Sequence variants of a nanobody designed against an Asp23/Gls24 family protein

The target is an Asp23/Gls24 family envelope stress response protein from Bacillota, or possibly one domain of it. Its modelled site combines a β-strand, a neighbouring helix and nearby loops. The binder is a 123-residue nanobody, and numbering runs sequentially along each chain rather than following an antibody scheme. All structures and binding effects described here come from computation, not measurement.

Target sequence: MTIKYVNNLGKVTIDDSLITNIAVASVMQSYGVVGLASQSAKDGIYELLGVNNMQKGVQVRRLDNGTISINISLFLKYGVRIPVVCQNIIENVKYNVEKSLKVRVAEVNIFVQGINK

Starting binder: DVQLVESGGGLVQPGGSLRLSCAASGFTFSIYIMGWFRQAPGKEREFIGAILVKLRVVFYAVSEWGRFTISRDNSKNTLYLQMNSLRPEDTAVYYCAASHGLVDSDEEDYDYWGQGTLVTVSS

A model of the two together, with the target as the first chain:
């Protein structure tokens, strides 16, 4: 969140936040998604995130080669075809992030933490 | 042919942790999915979760939220199951399974199976 090397790194913190926001929007617009999730520190159980905390379900890491890794934890609707829905989410997130920003997404990792009705 | 060998089972006390491994060998480069199942004494085999190797997706059965973590070491063709906060009802034979096809939780759809590794959770 905090920028440490503004002159050499540009807007790293702002870019990471924007990447996260684009990823959240892409996920929440995708068919079959109930919501984003994060792990409770208390008991380790994954819970749905409220509208003001959805960013916690997405972690962005910059890789050594200058590309980005995006980890997404989410809940899916009961009855969906998990491989199909997840492939669509991956494609949408990668497309929207790369189109909106001049960054390359090396990987999108999906963690389906639950199925919700 | 794909061969799967599970290891890491054993006796553990309630609240303990155990990491299972599943080594894949043979015709492995086109494996699409690897998953974990378990069968408790007198019960049907149940799905724990799986990883979609080509898509970098992990998914779990509803009942194991947070206690179990599935991961894979791409360089070793090895699937892992990290089990934490173990309970006596987790006592079962744990099986690794794999398929070249796009399958999910139905055991009938998995092509290759290991021989299993026994986990006993006892006080």
């Amino acid at each position: 969140m905090t920028i440490k090397y503004v002159n050499n790194l540009g807007k790293v913190t702002i870019d990471d936040s924007l990447i996260t926001n684009i990823a959240v929007a892409s996920v929440m617009q995708s068919y079959g998604v109930v919501g984003l999730a994060s792990q409770s520190a208390k008991d380790g159980i994954y819970e749905l995130l409220g509208v003001n905390n959805m960013q916690k379900g997405v972690q962005v890491r910059r890789l050594d080669n200058g590309t980005i890794s995006i980890n997404i934890s989410l809940f899916l609707k009961y009855g969906v075809r998990i491989p199909v829905v997840c492939q669509n989410i991956i494609e949408n997130v990668k497309y929207n992030v790369e189109k909106s920003l001049k960054v390359r997404v090396a990987e999108v990792n999906i963690f389906v933490q639950g199925i919700n009705k | 042919d794909v061969q799967l060998v599970e290891s890491g089972g054993g006796l553990v006390q309630p609240g303990g942790s155990l990491r299972l491994s599943c080594a894949a060998s043979g015709f492995t480069f086109s494996i699409y999915i690897m998953g974990w199942f378990r069968q408790a004494p007198g019960k049907e085999r149940e799905f724990i979760g799986a990883i979609l190797v080509k898509l970098r997706v992990v998914f779990y059965a509803v009942s194991e939220w947070g206690r179990f973590t599935i991961s894979r070491d791409n360089s070793k063709n090895t699937l892992y199951l990290q089990m934490n906060s173990l309970r006596p009802e987790d006592t079962a034979v744990y099986y690794c399974a794999a398929s070249h096809g796009l399958v999910d939780s139905d055991e009938e759809d998995y092509d290759y199976w290991g021989q299993g590794t026994l986990v006993t959770v006892s006080s």

In the starting design, CDR2 lies along the target strand, with binder R56 and V58 making backbone hydrogen bonds to target I110 and V112. Binder L52, L55, V57 and F59, together with L102 of CDR3, meet the helix, while framework W65 rests against target Q113 and G114. Each variant is compared with the parent sequence, the best design up to that point.

The first variant carries L55T in CDR2, where the leucine lies against target Q87. With L55T installed, the binder is predicted to be far inferior, and the edit is dropped. No reliable binding orientation emerges. The short, polar threonine may be unable to cover the helix surface as leucine does.

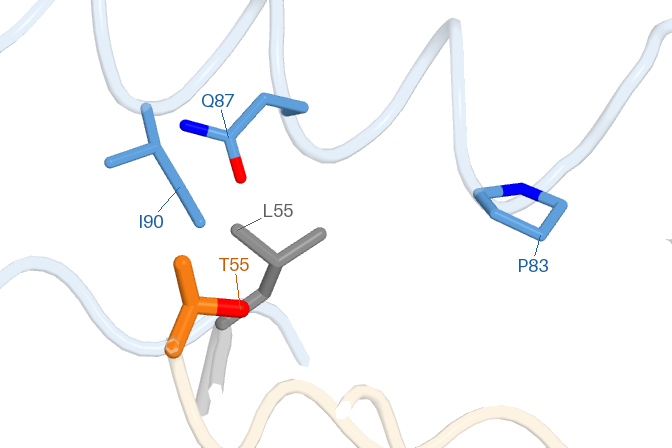
L55T beside target P83, Q87 and I90, with the old side chain in gray, the new one in orange and target residues in blue. Only one of the repeated predictions is pictured each time, with dashes for its possible hydrogen bonds; only those that persist from model to model count as bonds in the text.

The next variant combines R56Y and V58L. The R56 side chain forms a salt bridge with target E107 and a hydrogen bond with N109, and V58 touches target F111. Predicted binding falls sharply, and the parent sequence stands. The binder cannot be placed with confidence. Loss of the positive charge is a plausible cause, but this variant does not separate the two edits.

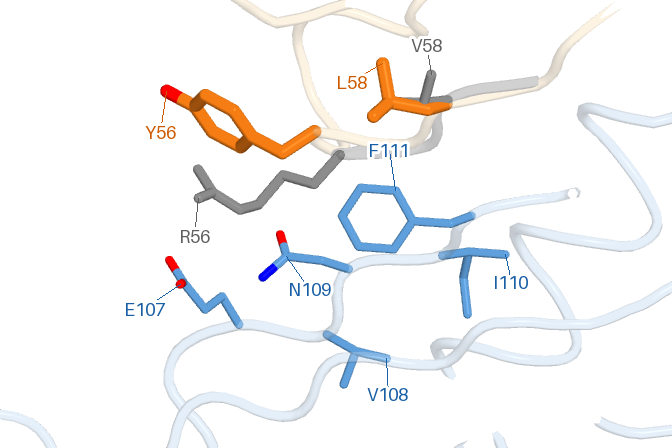
R56Y and V58L overlaid on the parent pose, with target E107, V108, N109, I110 and F111.

Y32E changes a CDR1 tyrosine that has no consistent contact with the target. As long as Y32E is included, the binder is expected to outbind the parent sequence, so the edit is carried forward. The glutamate also stays off the target, although framework S63 gains a backbone hydrogen bond to target Q113. The effect is presumably indirect, and the contacts do not show how it arises.

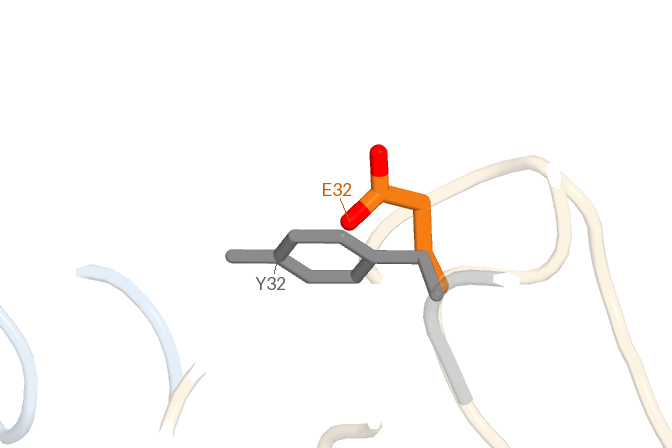
Y32E, with no target residue near enough to draw.

R56Y is then made alone, replacing the arginine that engages target E107 and N109. Computationally, this binder compares very unfavorably with the parent sequence and is set aside. The tyrosine keeps the backbone bond to target I110 and touches N109 and F111, but the salt bridge and side-chain hydrogen bond are gone. Aromatic contact seems a poor substitute for these polar interactions.

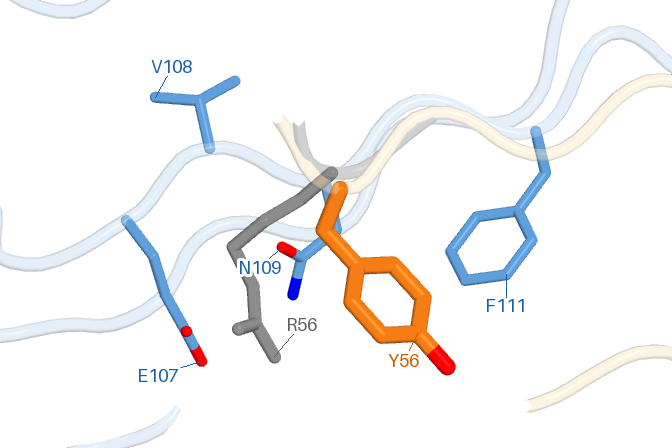
R56Y with target E107, V108, N109 and F111.

F59I and V103G are introduced together. F59 sits against target I82 and V112, whereas V103 in CDR3 only grazes target P83. Judged against the parent sequence, the pair confers greatly improved predicted binding, and both edits are kept. Each new residue has the same partners as the old one, and binder L55 now also reaches target P83. Isoleucine may fit better between helix and strand, and glycine may let CDR3 relax, but this comparison cannot divide the credit.

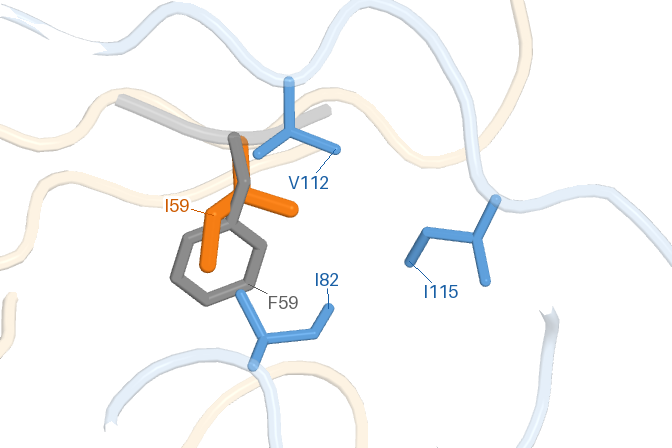
F59I with target I82, V112 and I115.

L102I alters the CDR3 leucine that rests on target P83. With this edit installed, the binder is predicted to be about equivalent, and the parent sequence is retained. Isoleucine still meets the proline, which suggests that this nonpolar contact tolerates either branching pattern.

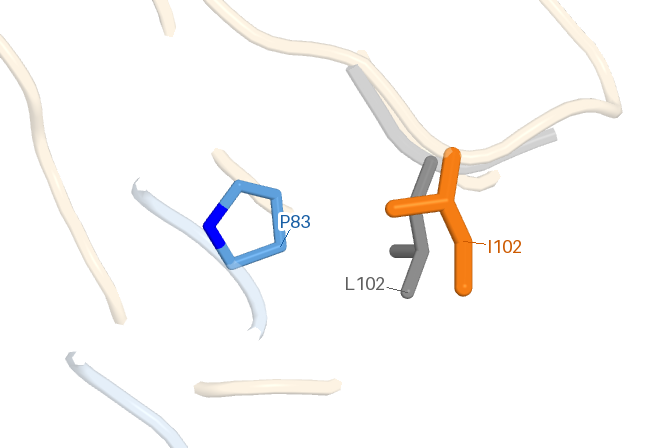
L102I with target P83.

V57I adds one carbon to the CDR2 valine lying against target C86 and I110. Modelled binding drops steeply, and valine is kept. The binder shifts to a different pose, I57 finds no lasting partner, and binder L55 and L102 both lose target P83. The space between helix and strand is probably too tight here for a larger side chain.

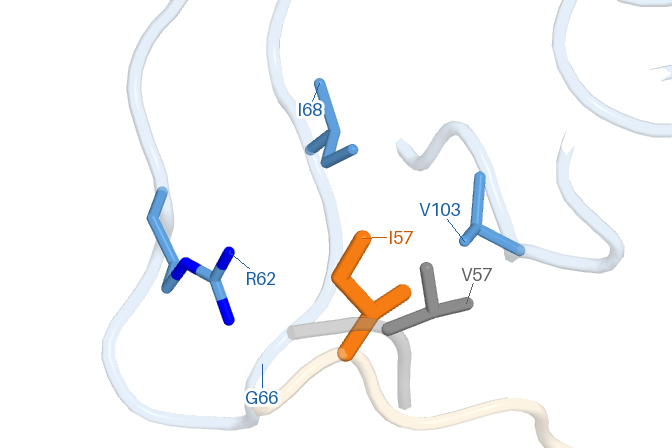
V57I with the parent binder overlaid on the variant's pose, near target R62, G66, I68 and V103.

R56H and V57W change both the arginine paired with target E107 and the valine facing target C86 and I110. With these edits included, the binder is expected to underperform the parent sequence by a wide margin, and neither is kept. The model settles on no dependable pose. Histidine is shorter than arginine and mostly uncharged, and tryptophan is much bulkier than valine, so either could be responsible.

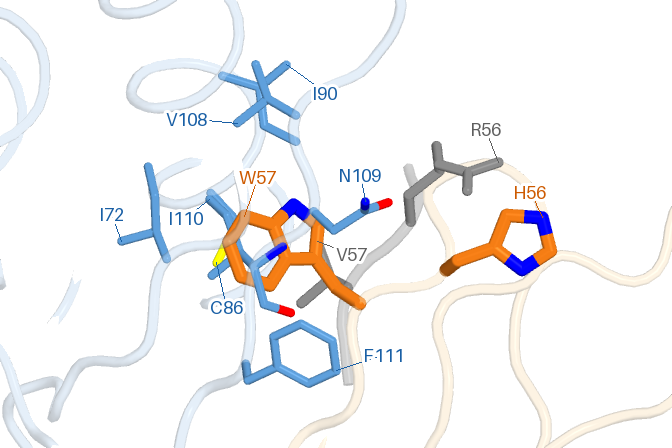
R56H and V57W overlaid on the parent pose, with target residues including C86, I90, N109 and I110.

D104S replaces a CDR3 aspartate that lies against target I82. In the computation, this binder compares unfavorably with the parent sequence, so the aspartate stays. Serine makes only glancing contact with I82, and framework A61 loses a backbone hydrogen bond to target I115. The smaller residue may seat the binder less securely at this end of the helix.

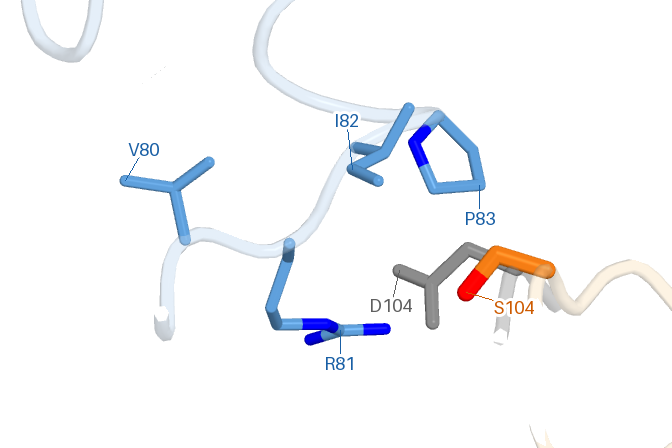
D104S with target V80, R81, I82 and P83.

L52T and R56S replace a CDR2 leucine touching target P83 and the arginine bonded to target E107 and N109. Relative to the parent sequence, the pair confers greatly diminished predicted binding and is discarded. No trustworthy complex is obtained. Small polar residues would plausibly weaken the proline contact and remove the salt bridge, although their separate effects are unknown.

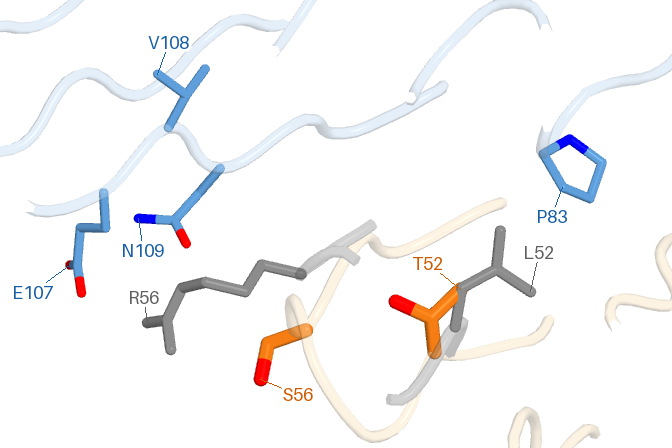
L52T and R56S overlaid on the parent pose, with target P83, E107, V108 and N109.

R56K is paired with L102Y, changing the same arginine and the CDR3 leucine on target P83. With both installed, the binder is predicted to be far inferior, and the parent sequence is unchanged. Lysine preserves the salt bridge to target E107 and the backbone bond to I110, but touches N109 without hydrogen bonding to it. Tyrosine still meets P83. The cost could come from the missing hydrogen bond, the bulkier ring or both.

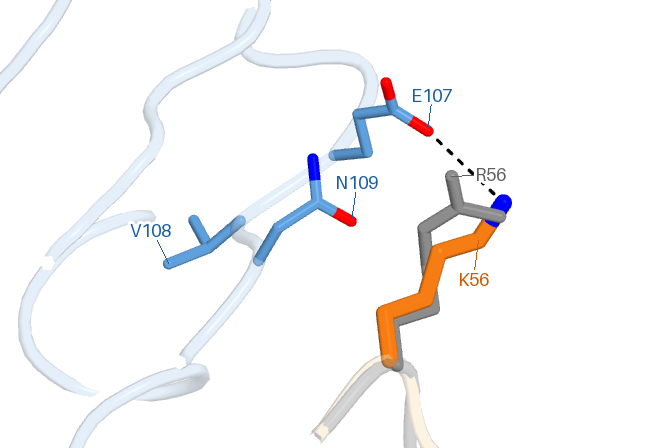
R56K with target E107, V108 and N109.

I59F restores phenylalanine at the position contacting target I82 and V112, leaving binder G103 in place. Computed binding goes down sharply, and isoleucine is retained. The ring touches the same residues, but framework A61 and S63 lose their backbone bonds to target I115 and Q113. This variant isolates a preference for isoleucine, probably because the larger ring holds the adjoining framework away from the target.

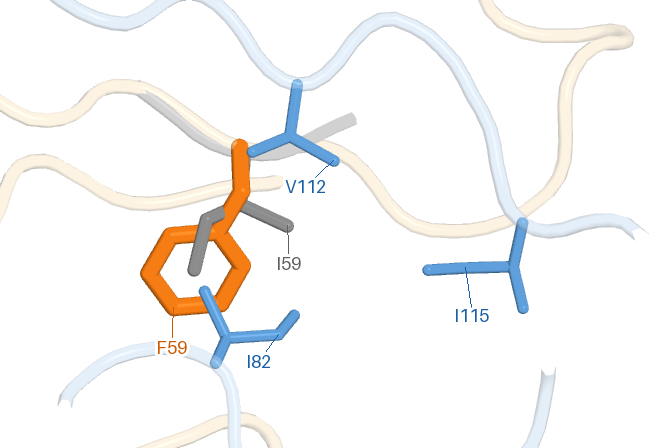
I59F with target I82, V112 and I115.

L55Y replaces the leucine that now spans target P83 and Q87. As long as it carries L55Y, the binder is expected to fall far short of the parent sequence, and the edit is dropped. Tyrosine keeps Q87 but loses P83, suggesting that a flat ring follows this helix surface less well.

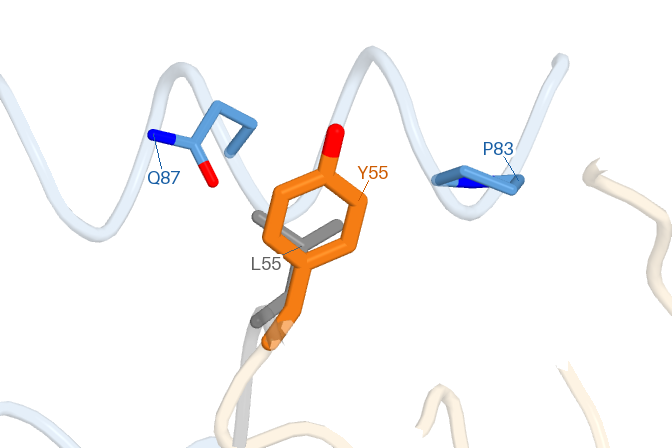
L55Y with target P83 and Q87.

L55W exchanges the same leucine, on target P83 and Q87, for tryptophan. Computationally, the variant binds much less favorably than the parent sequence and is not kept. The indole reaches target Q87, I90 and E91 but leaves P83. Together with the threonine and tyrosine results, this suggests that a medium-sized aliphatic shape matters more than broader contact.

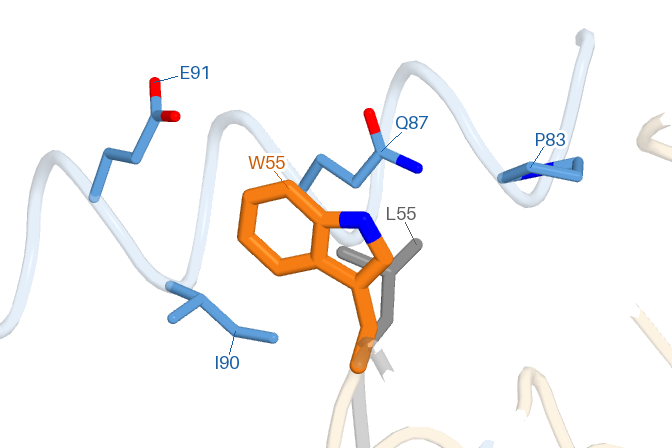
L55W with target P83, Q87, I90 and E91.

I31L in CDR1 and V53I in CDR2 change residues that make no persistent contact with the target. Judged against the parent sequence, they confer improved predicted binding, and both are carried forward. Neither new residue engages the target consistently, so the contacts do not explain the gain, and it cannot be assigned to either edit.

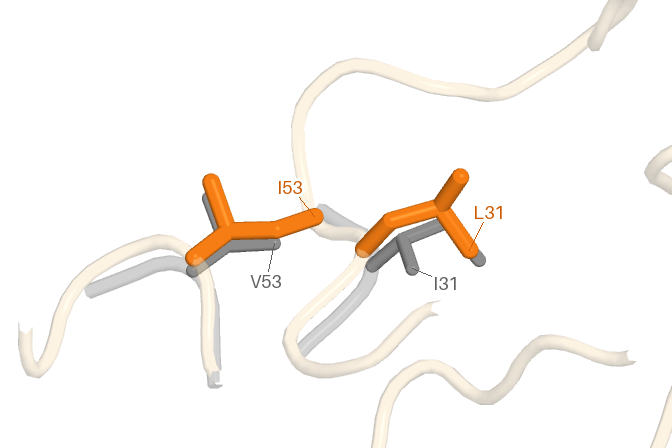
I31L and V53I, with no target residue near enough to draw.

V57T and L102Y alter the valine against target C86 and I110 and the leucine against target P83. With these installed, the binder is predicted to be far inferior, and the parent sequence stands. Its position on the target is uncertain. Threonine resembles valine in shape but would put a hydroxyl in a nonpolar space, while tyrosine may crowd the proline. Neither edit is tested alone.

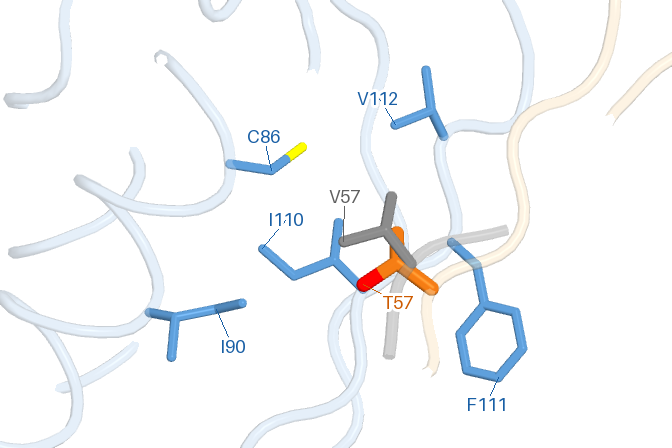
V57T overlaid on the parent pose, with target C86, I90, I110, F111 and V112.

The highest-ranked design carries I31L, Y32E, V53I, F59I and V103G. Its predicted binding is far better than that of the starting design, and its interface is modelled with confidence.

Final binder: DVQLVESGGGLVQPGGSLRLSCAASGFTFSLEIMGWFRQAPGKEREFIGAILIKLRVVIYAVSEWGRFTISRDNSKNTLYLQMNSLRPEDTAVYYCAASHGLGDSDEEDYDYWGQGTLVTVSS

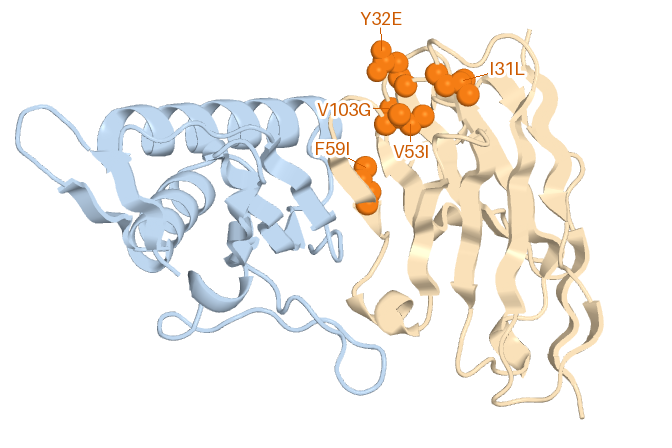
The final complex, with the target in pale blue, the binder in pale orange and side chains that differ from the start as orange spheres.

The predictions favor a binder that pairs its backbone with the target strand and fits compact nonpolar side chains against the helix. Binder R56, V58 and Y60 make backbone hydrogen bonds to target I110 and V112. Framework A61, S63 and G66 extend this bonding to the target loops at I115, Q113, Y46 and G44.

Among binder side chains, the predictions favor arginine at 56 for target E107 and N109, valine at 57 for C86 and I110, and isoleucine at 59 for I82 and V112. Leucine at 55 spans target P83 and Q87, and the proline is further covered by leucine at 52 and by leucine or isoleucine at 102. Aspartate at 104 touches target I82 and P83 and hydrogen bonds to the I82 backbone. The models also favor binder E32 and the L31 and I53 pair, although none has a direct partner. They argue against extra bulk at 57, aromatic rings at 55, 56 and 59, and short polar replacements at 55 and 104.